Designing a minibinder against Nitrospirota thioredoxin

The target was thioredoxin from Nitrospirota: MTRSTLQAVTDRDFARVVEASSVPVLVEFWKPACGHCRALMKELEQLQEELEEQVAILTMNVEEQFQIAAELEIASLPALALYKNGELVTFIGGLGKKEAIRTKIETALSG

The starting minibinder was: GRRRRRRRFRPLSDAQVERFRALVRGLDDEDSSFASLSDEEKLRVLAQALRVVRDGLDPEEAREEYLRRNPRVPISRRVFRLVVAALA

A model of the two together, with the target as the first chain:
Amino acid sequence: MTRSTLQAVTDRDFARVVEASSVPVLVEFWKPACGHCRALMKELEQLQEELEEQVAILTMNVEEQFQIAAELEIASLPALALYKNGELVTFIGGLGKKEAIRTKIETALSG
Amino acid sequence: GRRRRRRRFRPLSDAQVERFRALVRGLDDEDSSFASLSDEEKLRVLAQALRVVRDGLDPEEAREEYLRRNPRVPISRRVFRLVVAALA
């Protein structure tokens, strides 16, 4: 099983890792059969290095950890959910290269 | 927008998760309408059933609300009740 260098989050630790985080958190929802999800994950790994400690980028495998995805009513994968101060700010849409994603994160956090 | 969740997420117990997964496996084998749903469509059913269990919505009202929001993803009264029961 291939793993990303990004931290994986479970339904059990979501409150501690995401909702209690001192920095904004971007969560990628993915599943193993999703090629677009894996391609996006590579972009996010590079973005995490650039963001350092400003934003935490995490992953949730929805085949194993389905409850948060269900609560958020995620309709398609991949999905990127941006959290700040324990609350969902927005979903980041129009997925692409890390630079575009970074811009959308910065815009969402400044609003 | 105004439906933003402000409460901390509280996960299901291991027993609830196992009952749900066993139910889904059984329905995939026995109910062709349910089996035809994508994983994402099944997650939408789960989401609505969780509102019954966690928020105390009436199950039939919850199913009717689900159908209004998802007119192309039908769910029978029977299947919805089974999902709610598995999560209770």

All structures and binding effects described here are computed predictions, not experimental findings.

Round 1. The F20→Y variant was predicted to bind more tightly than the starting design and became the reference. In the binder's first helix, tyrosine packed against target F66 as phenylalanine had, while binder L43 gained contact with target A69 and A70. The added hydroxyl had no evident partner, so the benefit may have come from the neighboring packing.

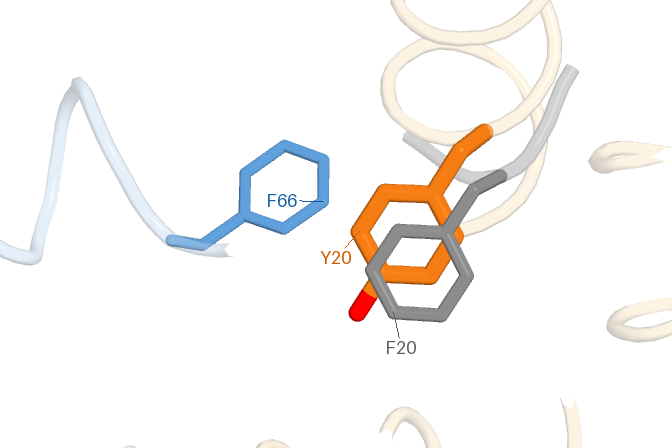
F20→Y beside target F66, with the old side chain in gray, the new one in orange and target residues in blue. Dashes in these pictures mark polar contacts in a single prediction; the text follows the consensus of the predictions, so the two can differ.

Round 2. The D39→S variant was predicted to bind much better and became the reference. In the binder's third helix, aspartate had formed a salt bridge with target K31 but lay close to the like charge of target E63. Serine instead hydrogen-bonded to E63, and binder R44 gained contact with target A75. Replacing repulsion with a hydrogen bond probably outweighed the lost salt bridge.

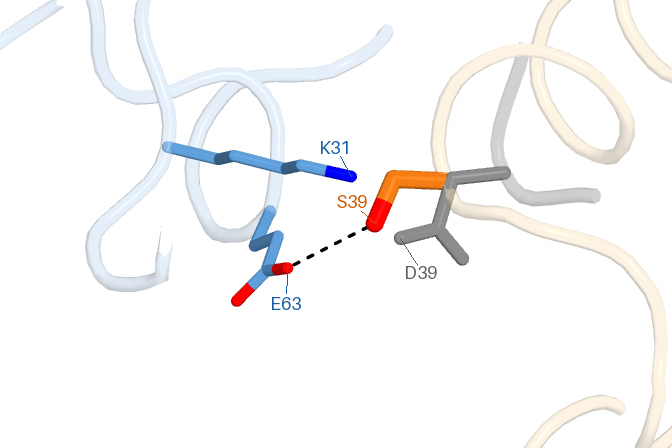
D39→S with target K31 and E63.

Round 3. For F9→L/D14→Q/R21→V, the predicted verdict on binding was strongly unfavorable. In the binder's N-terminal loop, F9 had lain against target D11, F14, Q67, I68 and E71, with a backbone hydrogen bond to E19; leucine retained only E71. The first helix also lost the D14 salt bridge to target R12 and the R21 hydrogen bond to the backbone of target E64. Any of these losses could have contributed.

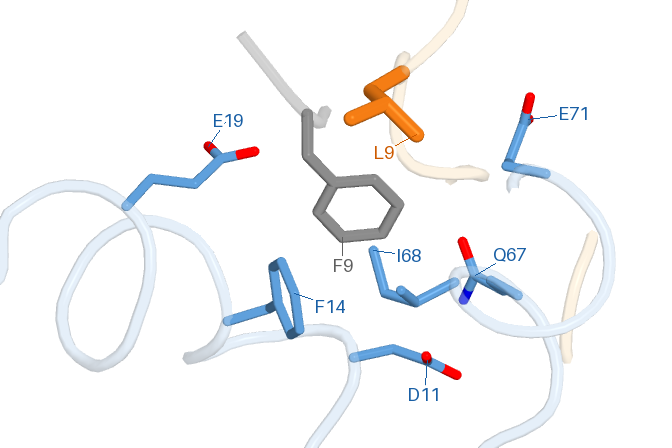
F9→L with target D11, F14, E19, Q67, I68 and E71.

Round 4. Between L12→R and the reference, predicted binding greatly favored the reference. Arginine still packed against target Q67, but the backbone hydrogen bond that leucine had made to it disappeared. A side chain can affect a bond made by the main chain, and leucine may have helped position this loop.

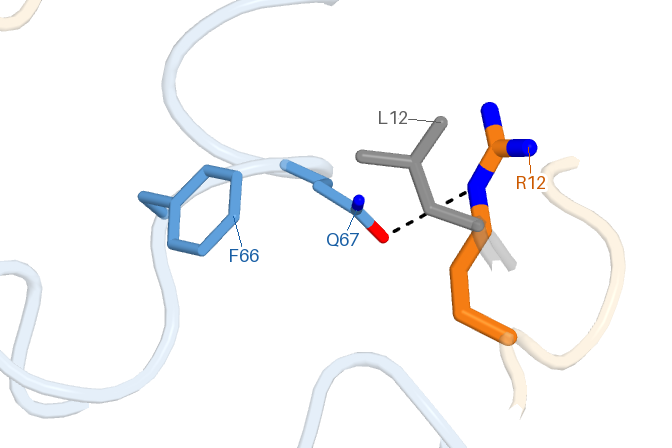
L12→R with target F66 and Q67.

Round 5. The R6→Q/R8→I/L50→M variant was predicted to bind less tightly than the reference. In the loop, glutamine gave up the salt bridge to target E87, while position 8 still only grazed target E19. Methionine in the third helix packed more fully against target Q67 and E71, but binder R44 lost target A75. The cost could not be assigned to one substitution.

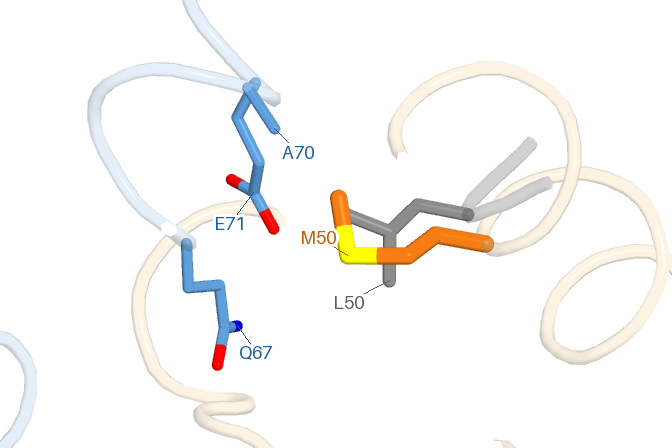
L50→M with target Q67, A70 and E71.

Round 6. The R6→F/L12→E/V17→R variant was predicted to bind much worse. The original residues had engaged target E87, Q67 and F66, respectively, but the variant could not be placed reliably on the target, so its contacts were unknown. Charging two hydrophobic interface positions was a plausible cause.

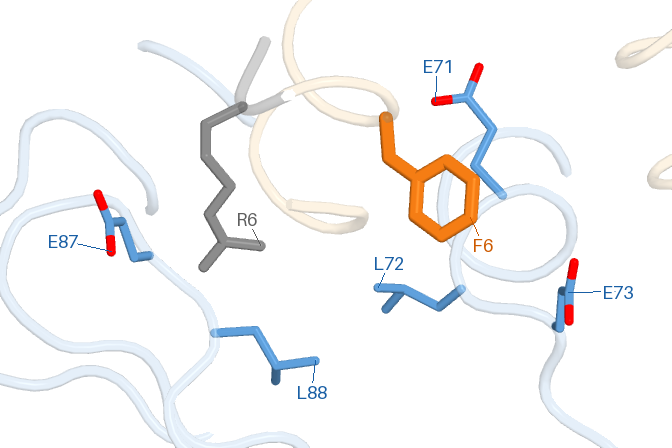
R6→F, with the variant laid onto the earlier design's pose, and target E71, L72, E73, E87 and L88.

Round 7. For V17→A, the modelled effect on binding was unfavorable. Valine in the first helix had packed against target F66, which the shorter alanine scarcely reached. Binder R21 also lost its hydrogen bond to target E64. Valine's branched side chain probably helped seat this helix against the ring.

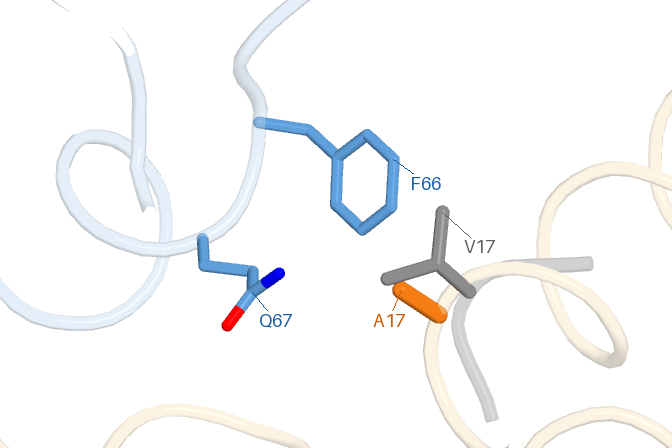
V17→A with target F66 and Q67.

Round 8. Against Y20→G, the reference had a large advantage in predicted binding. Glycine left little contact with target F66, binder V17 lost that ring too, and binder F9 slipped away from target D11 and Q67. New contacts from binder F9 and L87 did not compensate. Removing the aromatic ring likely left a gap, and glycine also tends to destabilize helices.

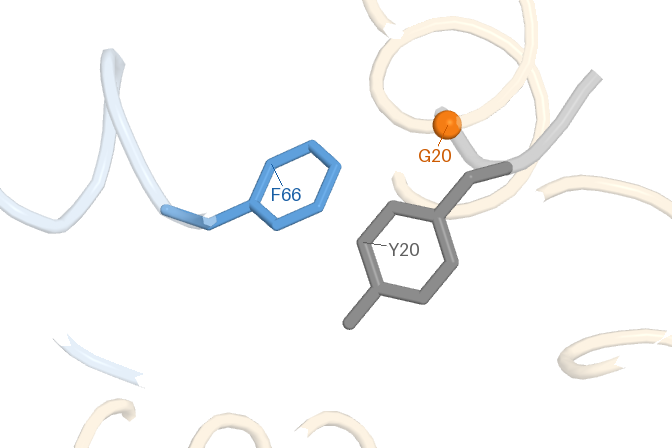
Y20→G with target F66.

Round 9. The A47→L variant was expected to bind less tightly than the reference. Leucine in the third helix kept alanine's contact with target A70 and reached target E73, but binder V17 lost target F66 and binder R44 lost target A75. The extra bulk may have pushed a close-fitting helix out of position.

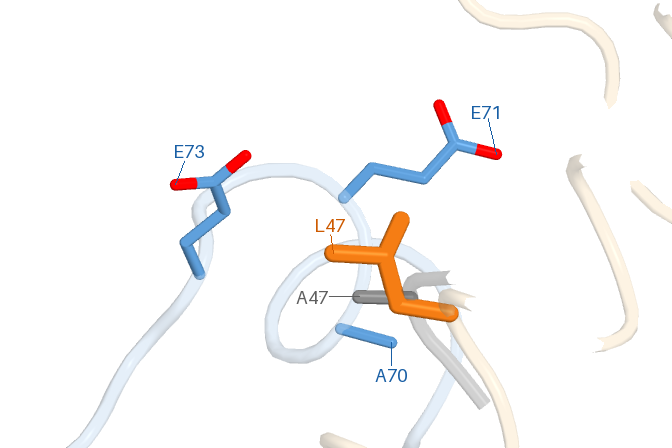
A47→L with target A70, E71 and E73.

Round 10. The F9→L variant was predicted to bind worse. As in round 3, leucine kept only target E71 from the broad patch that phenylalanine had covered, suggesting that the large, flat ring mattered beyond simple hydrophobicity. The penalty was smaller than in round 3, so the other substitutions there probably added to it.

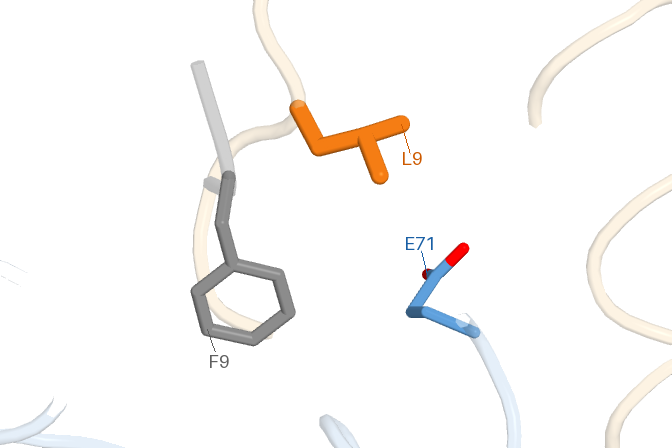
F9→L, with the old binder laid onto the new pose, and target E71.

Round 11. For L12→M/R21→Q/R69→S, the computed verdict on binding was strongly unfavorable. Methionine preserved the backbone hydrogen bond to target Q67 and added packing against target F66. However, glutamine lost the bond to the backbone of target E64, and serine in the fourth helix lost a salt bridge to target E73. The missing arginines were plausible culprits, although no substitution was isolated.

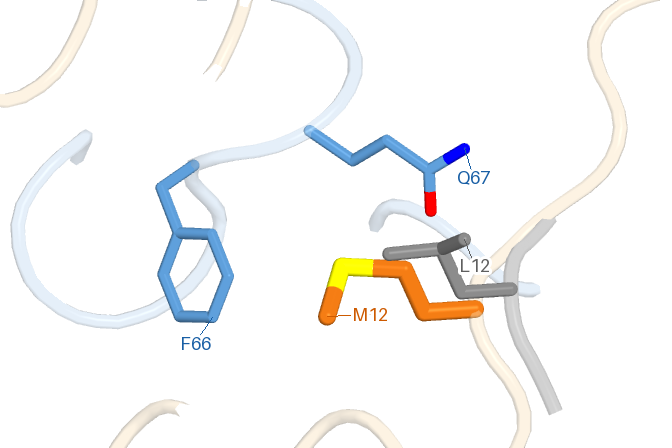
L12→M with target F66 and Q67.

Round 12. R6→F and the reference were about tied in predicted binding, and the reference stayed. Phenylalanine traded the salt bridge with target E87 for packing against target E71. That bridge therefore seemed replaceable, which pointed to L12→E, V17→R or both as the likelier problem in round 6.

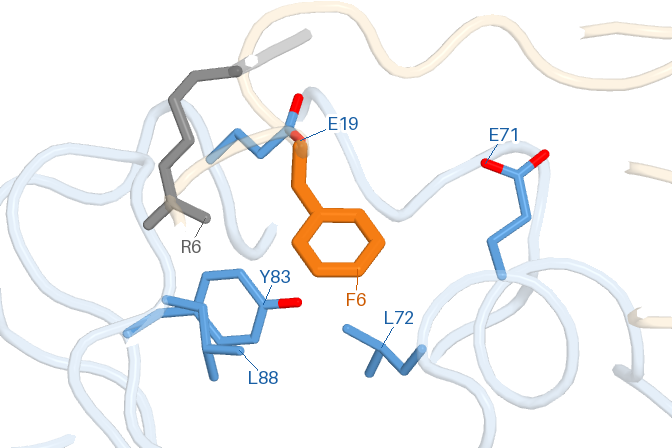
R6→F, with the old binder laid onto the new pose, and target E19, E71, L72, Y83 and L88.

Round 13. The R3→A/V24→S/R44→L variant was predicted to bind more tightly and became the reference. Positions 3 and 24 had no lasting target contact before or after. Leucine at 44, in the third helix, kept the packing against target A75 without arginine's hydrogen bond to its backbone. Binder L12 gained target F66, while binder R21 lost it and binder L46 lost target A70. Leucine suits a nonpolar neighbor, but the gain belonged to the three substitutions together.

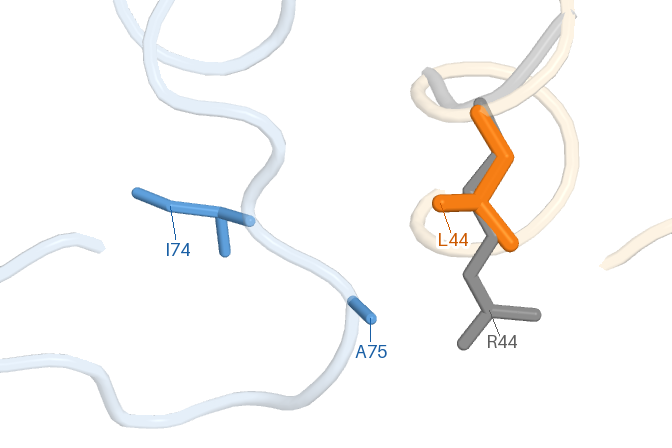
R44→L with target I74 and A75.

Round 14. The G1→S/E64→R/R81→L variant was predicted to bind about as well as the reference and was not kept. These binder positions, at the N-terminus and in the fourth and fifth helices, made no persistent target contact in either form. Packing elsewhere shifted, with gains and losses that may have offset each other.

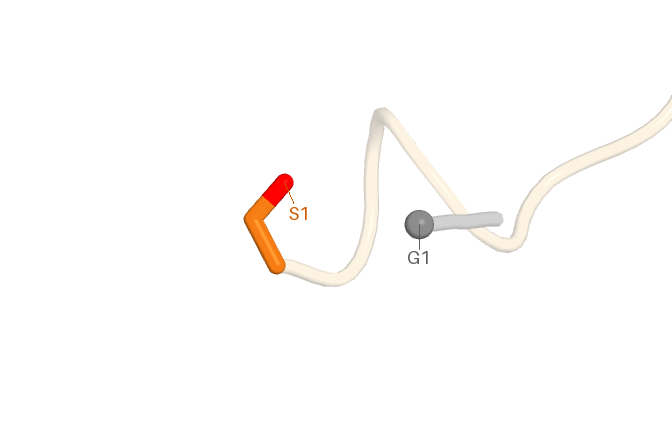
G1→S, with the old binder laid onto the new pose and no target residue close enough to draw.

Round 15. For V17→E/L43→H/L50→R, the predicted effect on binding was strongly unfavorable. Glutamate only brushed target F66 and Q67. In the third helix, L43 had packed against target V62, F66, A69 and A70, whereas histidine kept only F66. Arginine gained a salt bridge to target E71, but this apparently could not offset placing polar groups against a hydrophobic patch.

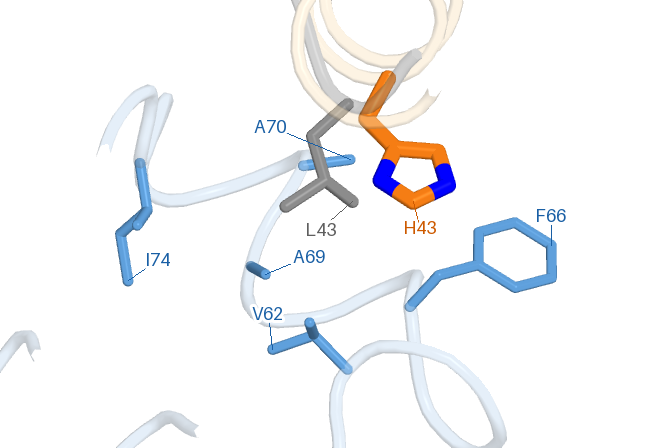
L43→H with target V62, F66, A69, A70 and I74.

Round 16. Between R8→K/L12→H/L50→H, taken together, and the reference, predicted binding greatly favored the reference. Lysine lost the salt bridge that R8 had by then formed with target E19. Histidine at 12 kept its contacts with target Q67 but lost target F66, and binder R10 lost its backbone hydrogen bond to Q67. A new hydrogen bond from position 50 to target E71 did not make up for what appeared to be a loosened loop.

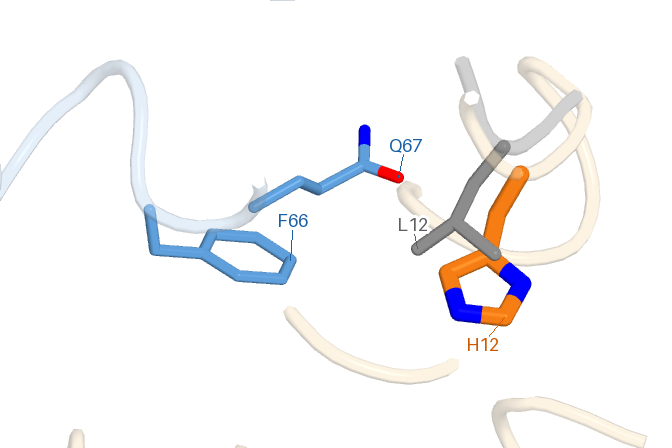
L12→H with target F66 and Q67.

Round 17. The G1→S variant was predicted to bind about as tightly as the reference, which was retained. Neither residue at the binder's N-terminus held on to the target, consistent with round 14.

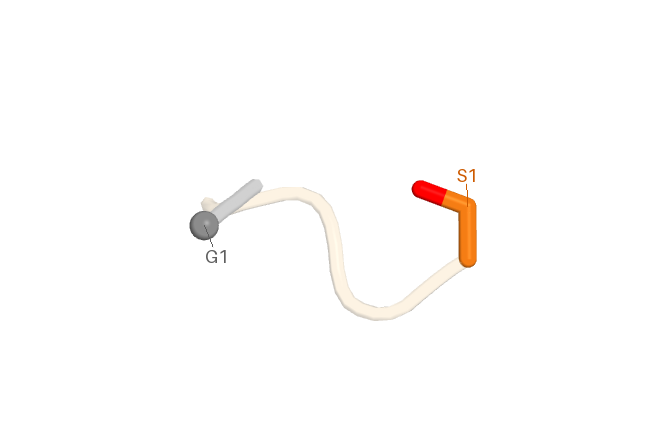
G1→S, with the old binder laid onto the new pose and no target residue near enough to show.

Round 18. The L12→H variant was predicted to bind much worse. Histidine packed against and hydrogen-bonded to target Q67, but the packing against target F66 was gone, as were the backbone bonds from binder positions 10 and 12 to Q67. This substitution alone could thus have accounted for round 16. As with arginine, a polar side chain seemed unable to hold the loop as leucine did.

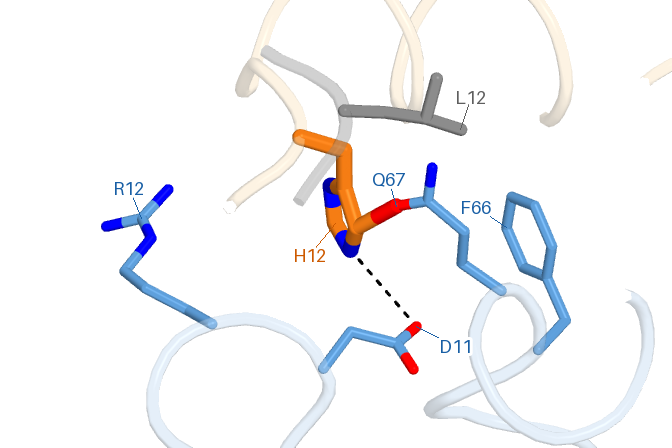
L12→H with target D11, R12, F66 and Q67.

Round 19. For N70→M, the predicted verdict on binding was neutral, and the substitution was not kept. This binder loop position had no steady target contact with either side chain, which probably explained the indifference.

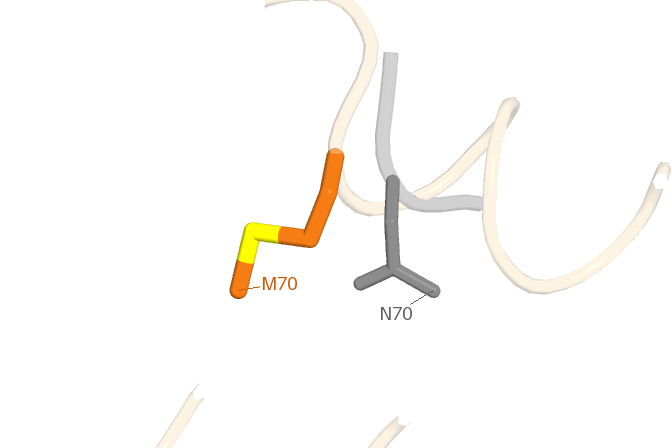
N70→M, with no target residue close enough to draw.

The best design was that of round 13, carrying R3→A/F20→Y/V24→S/D39→S/R44→L. It had a confidently modelled interface and was predicted to bind much better than the starting design.

Its sequence was: GRARRRRRFRPLSDAQVERYRALSRGLDDEDSSFASLSSEEKLLVLAQALRVVRDGLDPEEAREEYLRRNPRVPISRRVFRLVVAALA

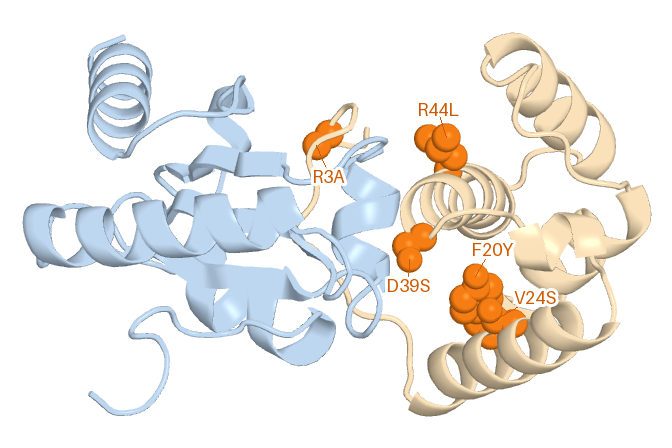
The whole final complex, with the target in pale blue, the binder in pale orange and side chains that differ from the start as orange spheres.

The predictions favored a hydrophobic cradle around target F66 and its helix, built from binder L12, V17, Y20, L43 and L46. They preferred leucine at 12, valine over alanine at 17, an aromatic ring at 20 and a small residue at 47, facing target A70. In the binder's loop, they favored phenylalanine at 9, with backbone hydrogen bonds from positions 10 and 12 to target Q67.

Around that core, the largest predicted gain came from a small, neutral hydrogen-bonding residue at 39, beside target E63. The best design also bonded binder R21 to the backbone of target E64 and paired binder R8, D14, E40, R51 and R54 with target E19, R12, K31, E73 and E71, respectively, although none of these was tested alone. Binder positions 1, 6 and 70 tolerated the single substitutions tried. The predictions argued against an acid at 39, bulk at 47, smaller residues at 9, 17 or 20, and polar or charged side chains in the cradle, especially at 12.